An aspartate on a strand of the protein adenylyltransferase from Methanocorpusculaceae lies at the heart of the site considered here. More acidic residues surround it, and nearby helices and loops supply hydrophobic surface. The binder is a nanobody, numbered sequentially along its chain rather than by an antibody scheme. All structures and binding outcomes here are predictions from a modelled interface, not measurements.

Target sequence: MPNYISIKETVLQKLEENLPEIRERFGIERIGIFGSVSRGEDTPDSDIDILYLFEKGRGGMNDIIPLERYLEEILGRKVDMVSMNYISPLIEPYIREDAIICGSPGAKV

Starting binder: QLQLVESGGGLVQAGGSMRLSCAASRNIEGFVVGWHRQAPGKQRELVAKIHQTFASYADSVKGRFTISRDNTKNTVYLQMNSLKVEDTAVYYCAARIISHGKRYWGQGTQVTVSS

This is the structural model for those sequences.
């Protein structure tokens, strides 16, 4: 019987390994995960909830669409992109509790 | 509980247009809402999804389909233009609260594109 292991650590490792390219190529200031993957509660069907912030002057369609594709390629799963600038009050408490920001000096949403 | 009701499906000629609607039973502001489709004998596939103002599309529908949302009506739309016979499928609306794993599904609406 196959035993599922959360992809949390693998996702974090891949984001950290690729962080220089994510920042340089796509203009990302901050990026991280939240939700079920960040809690280690994901299932084989789980999408990865991505929290991101673009540098000033970046983040148009020419940045976000290629970034989404890139992340899905390196992570092997569909992702759901959430901008730190547009967090719904409905999900804000969960992001505040769950978010893990890669390579960041600990800035909170 | 979230309930989703699709409408707008039917028969359409190739090259034509059709708009699907997905009415939600409550505010969907914190949800990722998507349209999936399943053609006979094929696996269900994501066609388009929207969260906030960010939309993404399957390659097979880019430039032809547009997803949009009206938060005041708790409704998500899929505008389908330049329809092809291969777009024939049952189309399902699905919604998930970001951060949560549970996805809610509608019952589906048939879209048939005739040549």
């Amino acid at each position: 019987m196959p035993n599922y292991i959360s992809i949390k650590e693998t996702v974090l490792q891949k984001l950290e390994e690729n962080l220089p390219e994510i920042r340089e190529r796509f203009g990302i200031e901050r990026i991280g995960i939240f939700g079920s993957v960040s809690r280690g509660e994901d299932t084989p069907d789980s999408d990865i909830d991505i929290l991101y912030l673009f540098e000033k002057g970046r983040g148009g369609m020419n940045d976000i669409i290629p970034l989404e594709r890139y992340l899905e390629e390196i992570l092997g799963r569909k992702v759901d992109m959430v901008s730190m600038n547009y967090i719904s009050p409905l999900i804000e408490p969960y992001i505040r509790e769950d978010a893990i920001i890669c390579g960041s000096p600990g800035a909170k949403v | 509980q979230l309930q989703l009701v699709e409408s707008g499906g039917g028969l359409v000629q190739a090259g034509g247009s059709m708009r699907l609607s997905c009415a939600a039973s409550r505010n969907i502001e914190g949800f990722v809402v998507g349209w999936h489709r399943q053609a006979p004998g094929k696996q269900r596939e994501l066609v388009a999804k929207i969260h906030q103002t960010f939309a993404s599309y399957a390659d097979s529908v880019k430039g032809r389909f547009t997803i949009s949302r009206d938060n005041t009506k708790n409704t998500v739309y899929l505008q389908m233009n330049s329809l092809k016979v291969e777009d024939t499928a049952v189309y399902y609306c699905a919604a998930r609260i970001i951060s949560h794993g549970k996805r809610y599904w509608g019952q589906g609406t048939q879209v048939t594109v005739s040549s």

In the starting model, all three binder loops meet that aspartate, target D80. Binder V32 and I98 rest against it, while binder K49 and R96 form salt bridges with it. Each variant is compared with the reference, the best design so far, which at first is the starting binder.

The swap V32N, in CDR1, is predicted to make the binder bind far worse. Valine lays a small, branched hydrocarbon against target D80, whereas asparagine offers a polar amide. Poorer packing is a plausible cause, but the variant has no reliable modelled position from which to read new contacts. Valine stays.

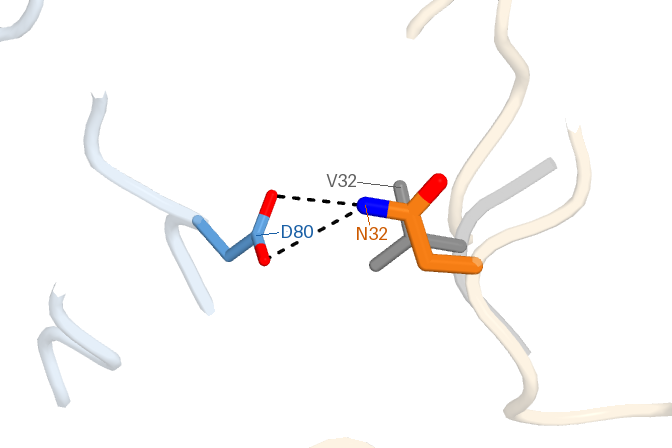
V32N beside target D80, with the old side chain in gray, the new one in orange and the target in blue. These views use one predicted model apiece and draw its polar contacts as dashes; only those that persist from model to model count as bonds in the text.

For the binder carrying R103K, in CDR3, predicted association is about on par with the reference. Arginine forms a salt bridge with D47 in a target loop, and lysine does the same. This suggests that the charge matters more here than the group that carries it. With no clear gain, the reference keeps arginine.

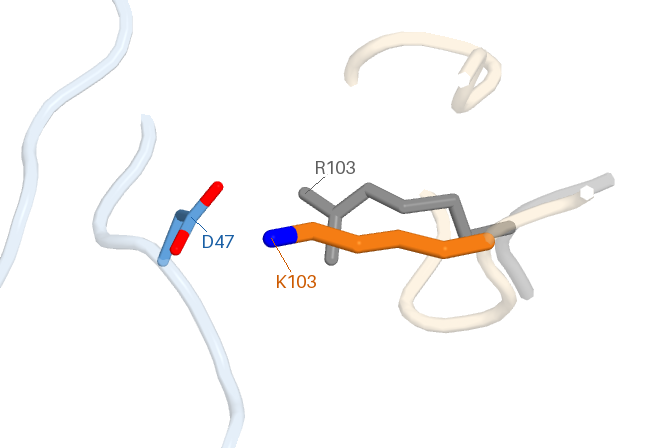
R103K beside target D47.

The computed effect of G30K/S56T/S99G, one swap in each loop, is unfavorable. In the reference, binder G30 grazes target S88, L90 and I91, and binder S56 grazes target E68. Binder S99 is more engaged: it sits against target F34, hydrogen bonds to R39, and uses its backbone to bond with both R39 and D49. The variant cannot be placed with confidence, and the loss cannot be assigned to any one swap.

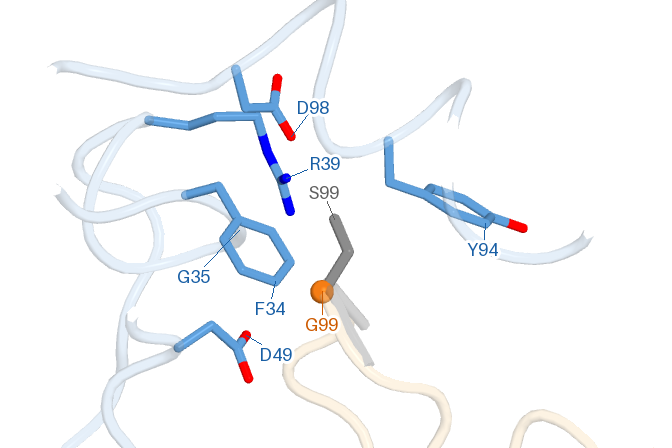
S99G among target F34, R39, D49 and Y94.

In this binder, S99Q reduces predicted binding. Glutamine can hydrogen bond, as serine does, but it is considerably longer. No dependable structure emerges, so it is only an inference that the larger side chain crowds the place where the CDR3 backbone meets target R39 and D49.

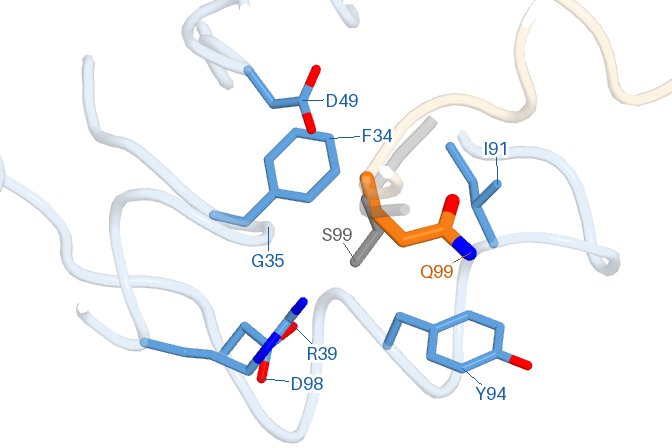
S99Q with target F34, R39, D49, I91 and Y94.

Against the target, the F54S variant is expected to perform worse than the reference. This CDR2 phenylalanine lies on target I64 and E68, in a helix, and on M81, in a strand. Serine is probably too small and polar to cover that largely hydrophobic patch, although its own contacts remain uncertain.

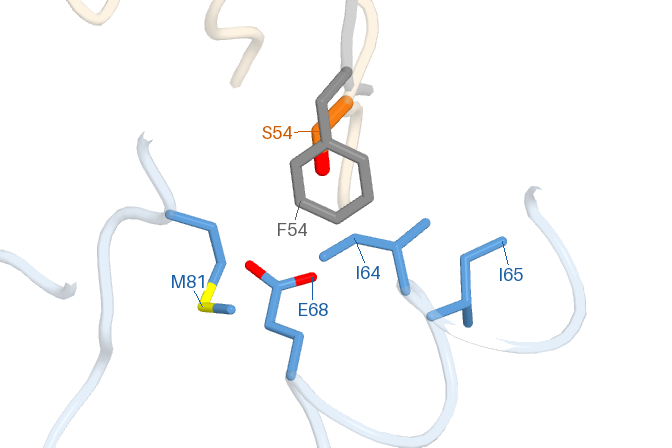
F54S facing target I64, I65, E68 and M81.

If you make E29Y/I97V/S99R, predicted binding goes down. Binder E29 in CDR1 and I97 in CDR3 only brush target S88 and I91, respectively. Arginine at binder position 99 would bring both bulk and a like charge toward target R39, which makes it a reasonable suspect. However, the swap is not isolated, and the model settles on no clear arrangement.

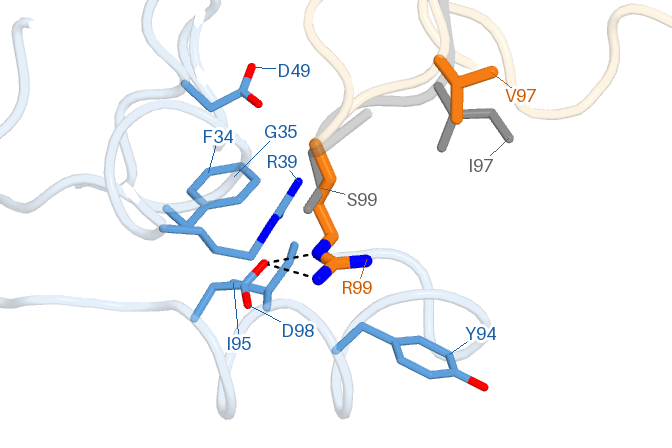
S99R and I97V near target F34, R39, D49 and Y94.

Together, F54L/R96G/S99M make the binder bind far worse in the prediction. Glycine removes the CDR3 arginine that pairs with both target D49 and D80. Leucine meanwhile replaces the ring on the target helix, and methionine lengthens the side chain beside target F34. Losing the salt bridges is likely to be costly, but the complex is uncertain and the swaps cannot be separated.

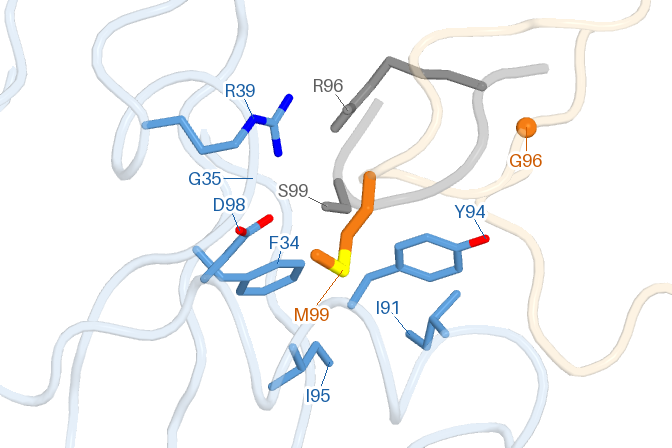
S99M and R96G with target F34, R39, I91 and Y94.

With K49M, in CDR2, modelled association is strongly disfavored relative to the reference. Lysine forms a salt bridge with target D80 and donates a hydrogen bond to the backbone of target V79. Methionine has similar reach but can do neither, which points to the charged amino group as the important feature. The variant finds no convincing placement, and the starting binder remains the reference.

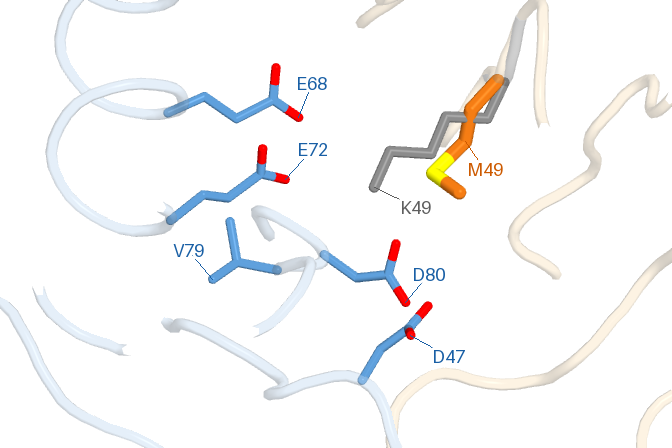
K49M, laid onto the earlier design's pose, near target E68, V79 and D80.

The predicted effect of F54Y is favorable. Tyrosine keeps the ring's contacts with target I64, E68 and M81 and extends them to M61 and I65. It also hydrogen bonds to target E68 and the backbone of M81. A ring tipped with a hydroxyl suits a hydrophobic patch with polar edges, though the gain could come from packing, hydrogen bonding or both. This variant becomes the reference.

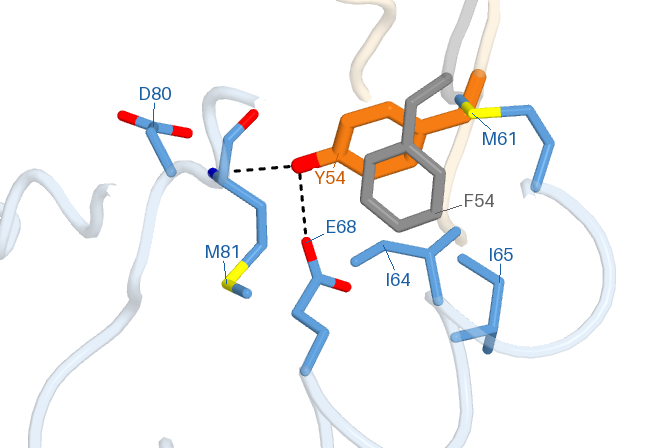
F54Y among target M61, I64, I65, E68 and M81.

In this background, the CDR3 swaps I97L/H100E/G101A boost computed binding. Leucine gives up the light contact that isoleucine makes with target I91. Histidine rests on target Y94, whereas glutamate only skims Y94 and R39, and alanine just reaches target S36 and S46 where glycine has no lasting contact. Elsewhere, binder E29 settles on target L90 and binder S99 gains a hydrogen bond to target S36, backbone to backbone, while binder Y54 loses touch with target I65. The benefit may come from a reseating of the loops, and no single swap can claim it. All three enter the reference.

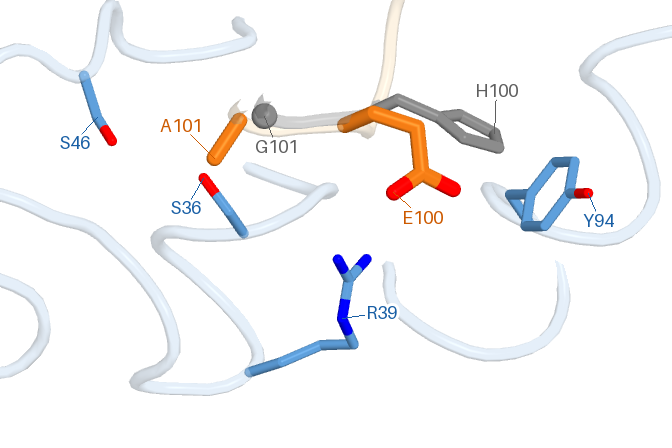
H100E and G101A with target S36, R39, S46 and Y94.

The E29I/V32P/R103K variant is predicted to perform far worse than the reference. It alters the residues that meet target L90, D80 and D47, respectively, and yields no trustworthy complex. Because R103K alone is tolerated in the starting binder, suspicion falls on CDR1. Proline constrains the backbone at a position already sensitive to asparagine, though E29I may also contribute.

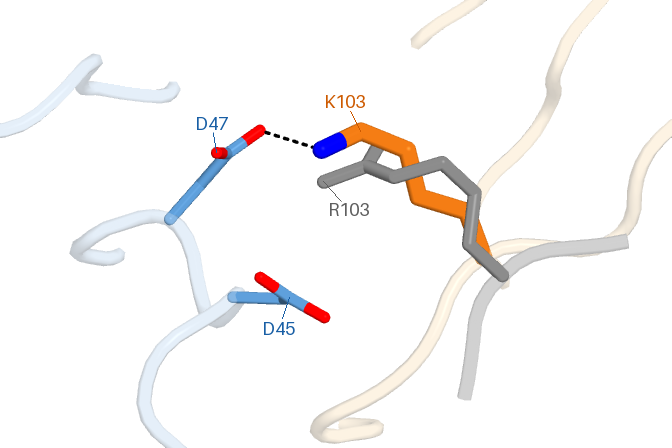
R103K near target D45 and D47.

If you make Y54L, predicted binding stays about where it is. Leucine keeps the packing against target I64 but loses both the packing and the hydrogen bond with target E68. In this background, then, neither the ring nor its hydroxyl seems essential, and a side chain large enough to reach target I64 may suffice. Tyrosine is retained.

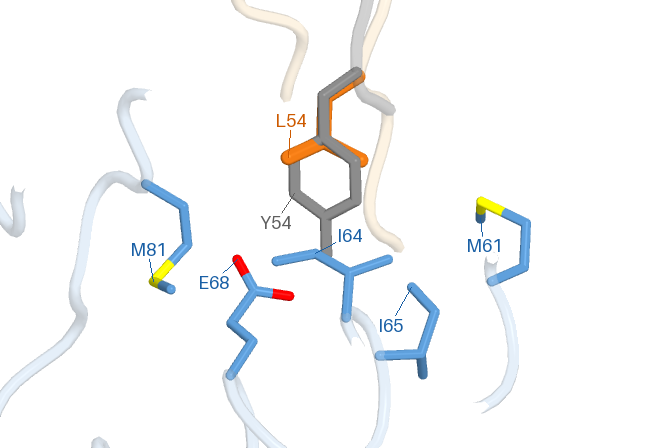
Y54L facing target M61, I64, I65, E68 and M81.

The swap S99V is expected to make the binder bind worse. Valine preserves serine's contacts with target F34 and Y94, along with the backbone hydrogen bonds to target S36, R39 and D49. It loses the side-chain hydrogen bond to target R39. As with glutamine, the position may resist added bulk, here with no polar interaction to compensate.

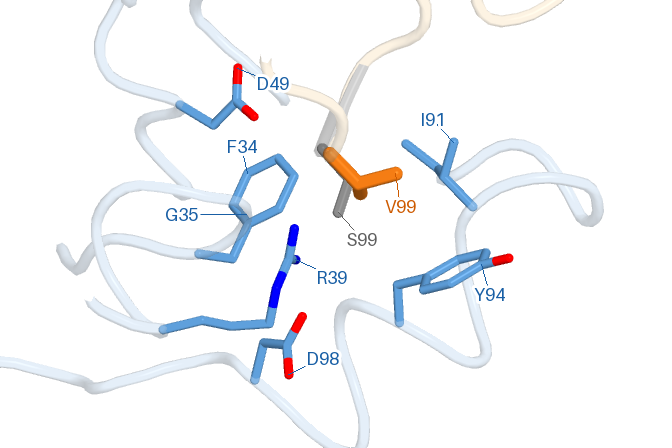
S99V among target F34, R39, D49 and Y94.

For the binder carrying Y54R, computed association is roughly level with the reference. Arginine still lies against target I64, and a salt bridge to target E68 replaces tyrosine's packing and hydrogen bond there. Contact with target I64 is thus what tyrosine, leucine and arginine share, while the added charge brings no evident advantage. The reference is unchanged.

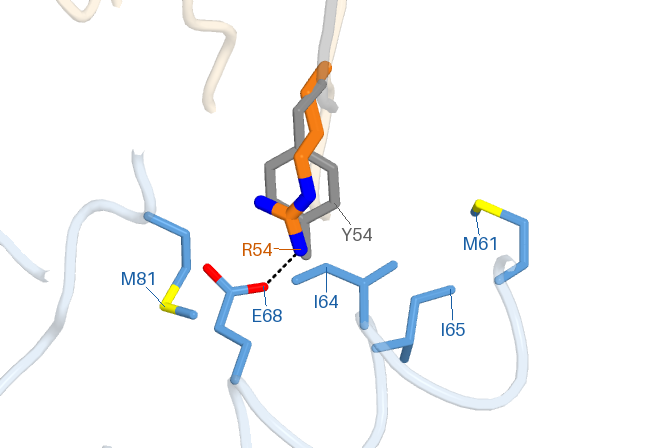
Y54R facing target M61, I64, I65, E68 and M81.

On its own, S99G has a favorable effect on predicted binding. Glycine keeps the backbone hydrogen bonds to target R39 and D49 but gives up the side-chain bond to R39, the backbone bond to S36 and the packing on F34 and Y94. Across the interface, binder H51 now rests on target D80 and hydrogen bonds to it, and binder Y54 regains target I65. In exchange, binder E29 leaves target L90, binder I98 leaves target D49, and binder Q52 loses its bond to the backbone of target Y86.

The local losses do not explain a gain. One reading is that a small, flexible residue lets the whole binder sit better, which fits the poor showing of larger residues here. The earlier result for G30K/S56T/S99G may therefore reflect the companion swaps or the different background. Glycine is carried into the reference.

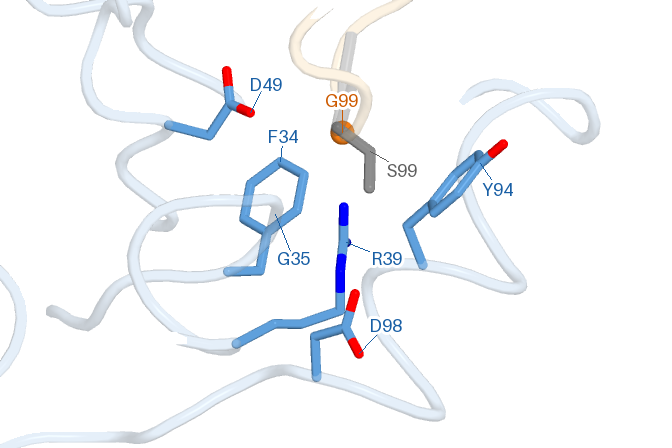
S99G with target F34, G35, R39, D49 and Y94.

In this binder, Y54L/A55P/K102Y sharply reduces modelled binding and leaves the bound arrangement unresolved. In the reference, binder Y54 covers target I64, I65, E68 and M81, binder A55 lightly meets target M61 and I65, and binder K102 in CDR3 has no stable partner. Y54L alone is about neutral in the previous reference, so distortion of CDR2 by proline is plausible, but the other swaps are not excluded.

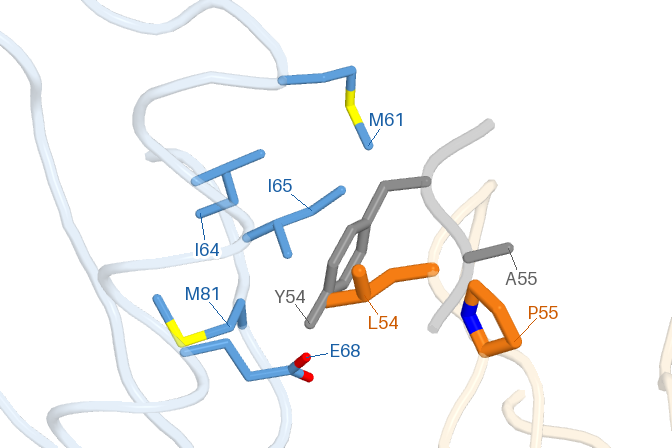
Y54L and A55P near target M61, I64, I65, E68 and M81.

Against the target, the R96K variant is predicted to perform far worse than the reference. Lysine retains the salt bridges to target D49 and D80, although binder H51 loses its hydrogen bond to D80. These contacts scarcely account for so large a drop. Arginine's broad, flat guanidinium group may span the aspartates with a geometry that a single amino group cannot match. Arginine stays.

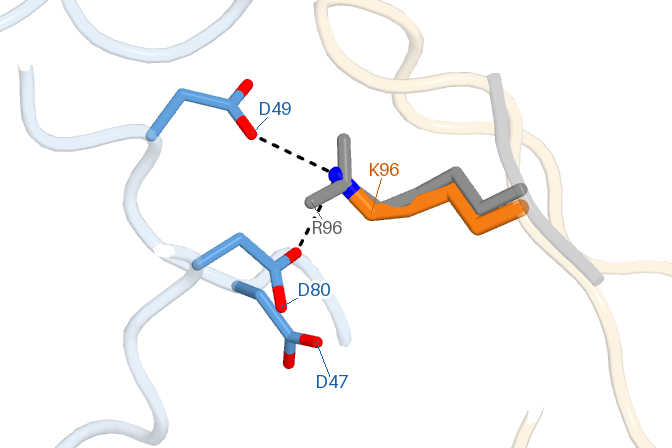
R96K beside target D47, D49 and D80.

The best design in the series carries F54Y/I97L/S99G/H100E/G101A. It is predicted to bind far better than the starting binder, and its interface is modelled with confidence.

Final binder: QLQLVESGGGLVQAGGSMRLSCAASRNIEGFVVGWHRQAPGKQRELVAKIHQTYASYADSVKGRFTISRDNTKNTVYLQMNSLKVEDTAVYYCAARLIGEAKRYWGQGTQVTVSS

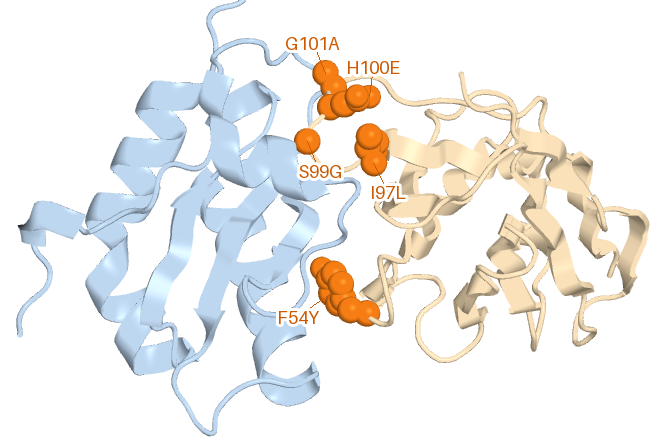
The whole final complex, with the target in pale blue, the binder in pale orange and the side chains that differ from the start as orange spheres.

The predictions favor a binder organized around target D80. They call for lysine at binder position 49, which in the final model pairs with target E68 and D80, and specifically for arginine at 96, which bridges target D49 and D80. Valine is favored at binder position 32. Binder H51 and I98 complete this cluster, though neither is varied. Toward target D47, either arginine or lysine serves at binder position 103.

On the target helix, the models favor a substantial side chain at binder position 54 that reaches target I64. Tyrosine outranks phenylalanine, and leucine and arginine roughly match tyrosine where compared. In CDR3, they favor glycine at 99, with its backbone bonded to target R39 and D49. That preference is seen alongside binder L97, E100 and A101, which are supported only as a group, with E100 hydrogen bonding to target Y94 in the final model. The predictions argue against asparagine at binder position 32, loss of the charge at 49, serine at 54, lysine at 96 and added bulk at 99. Proline at 32 or 55 also warrants caution, although that evidence comes only from combined swaps.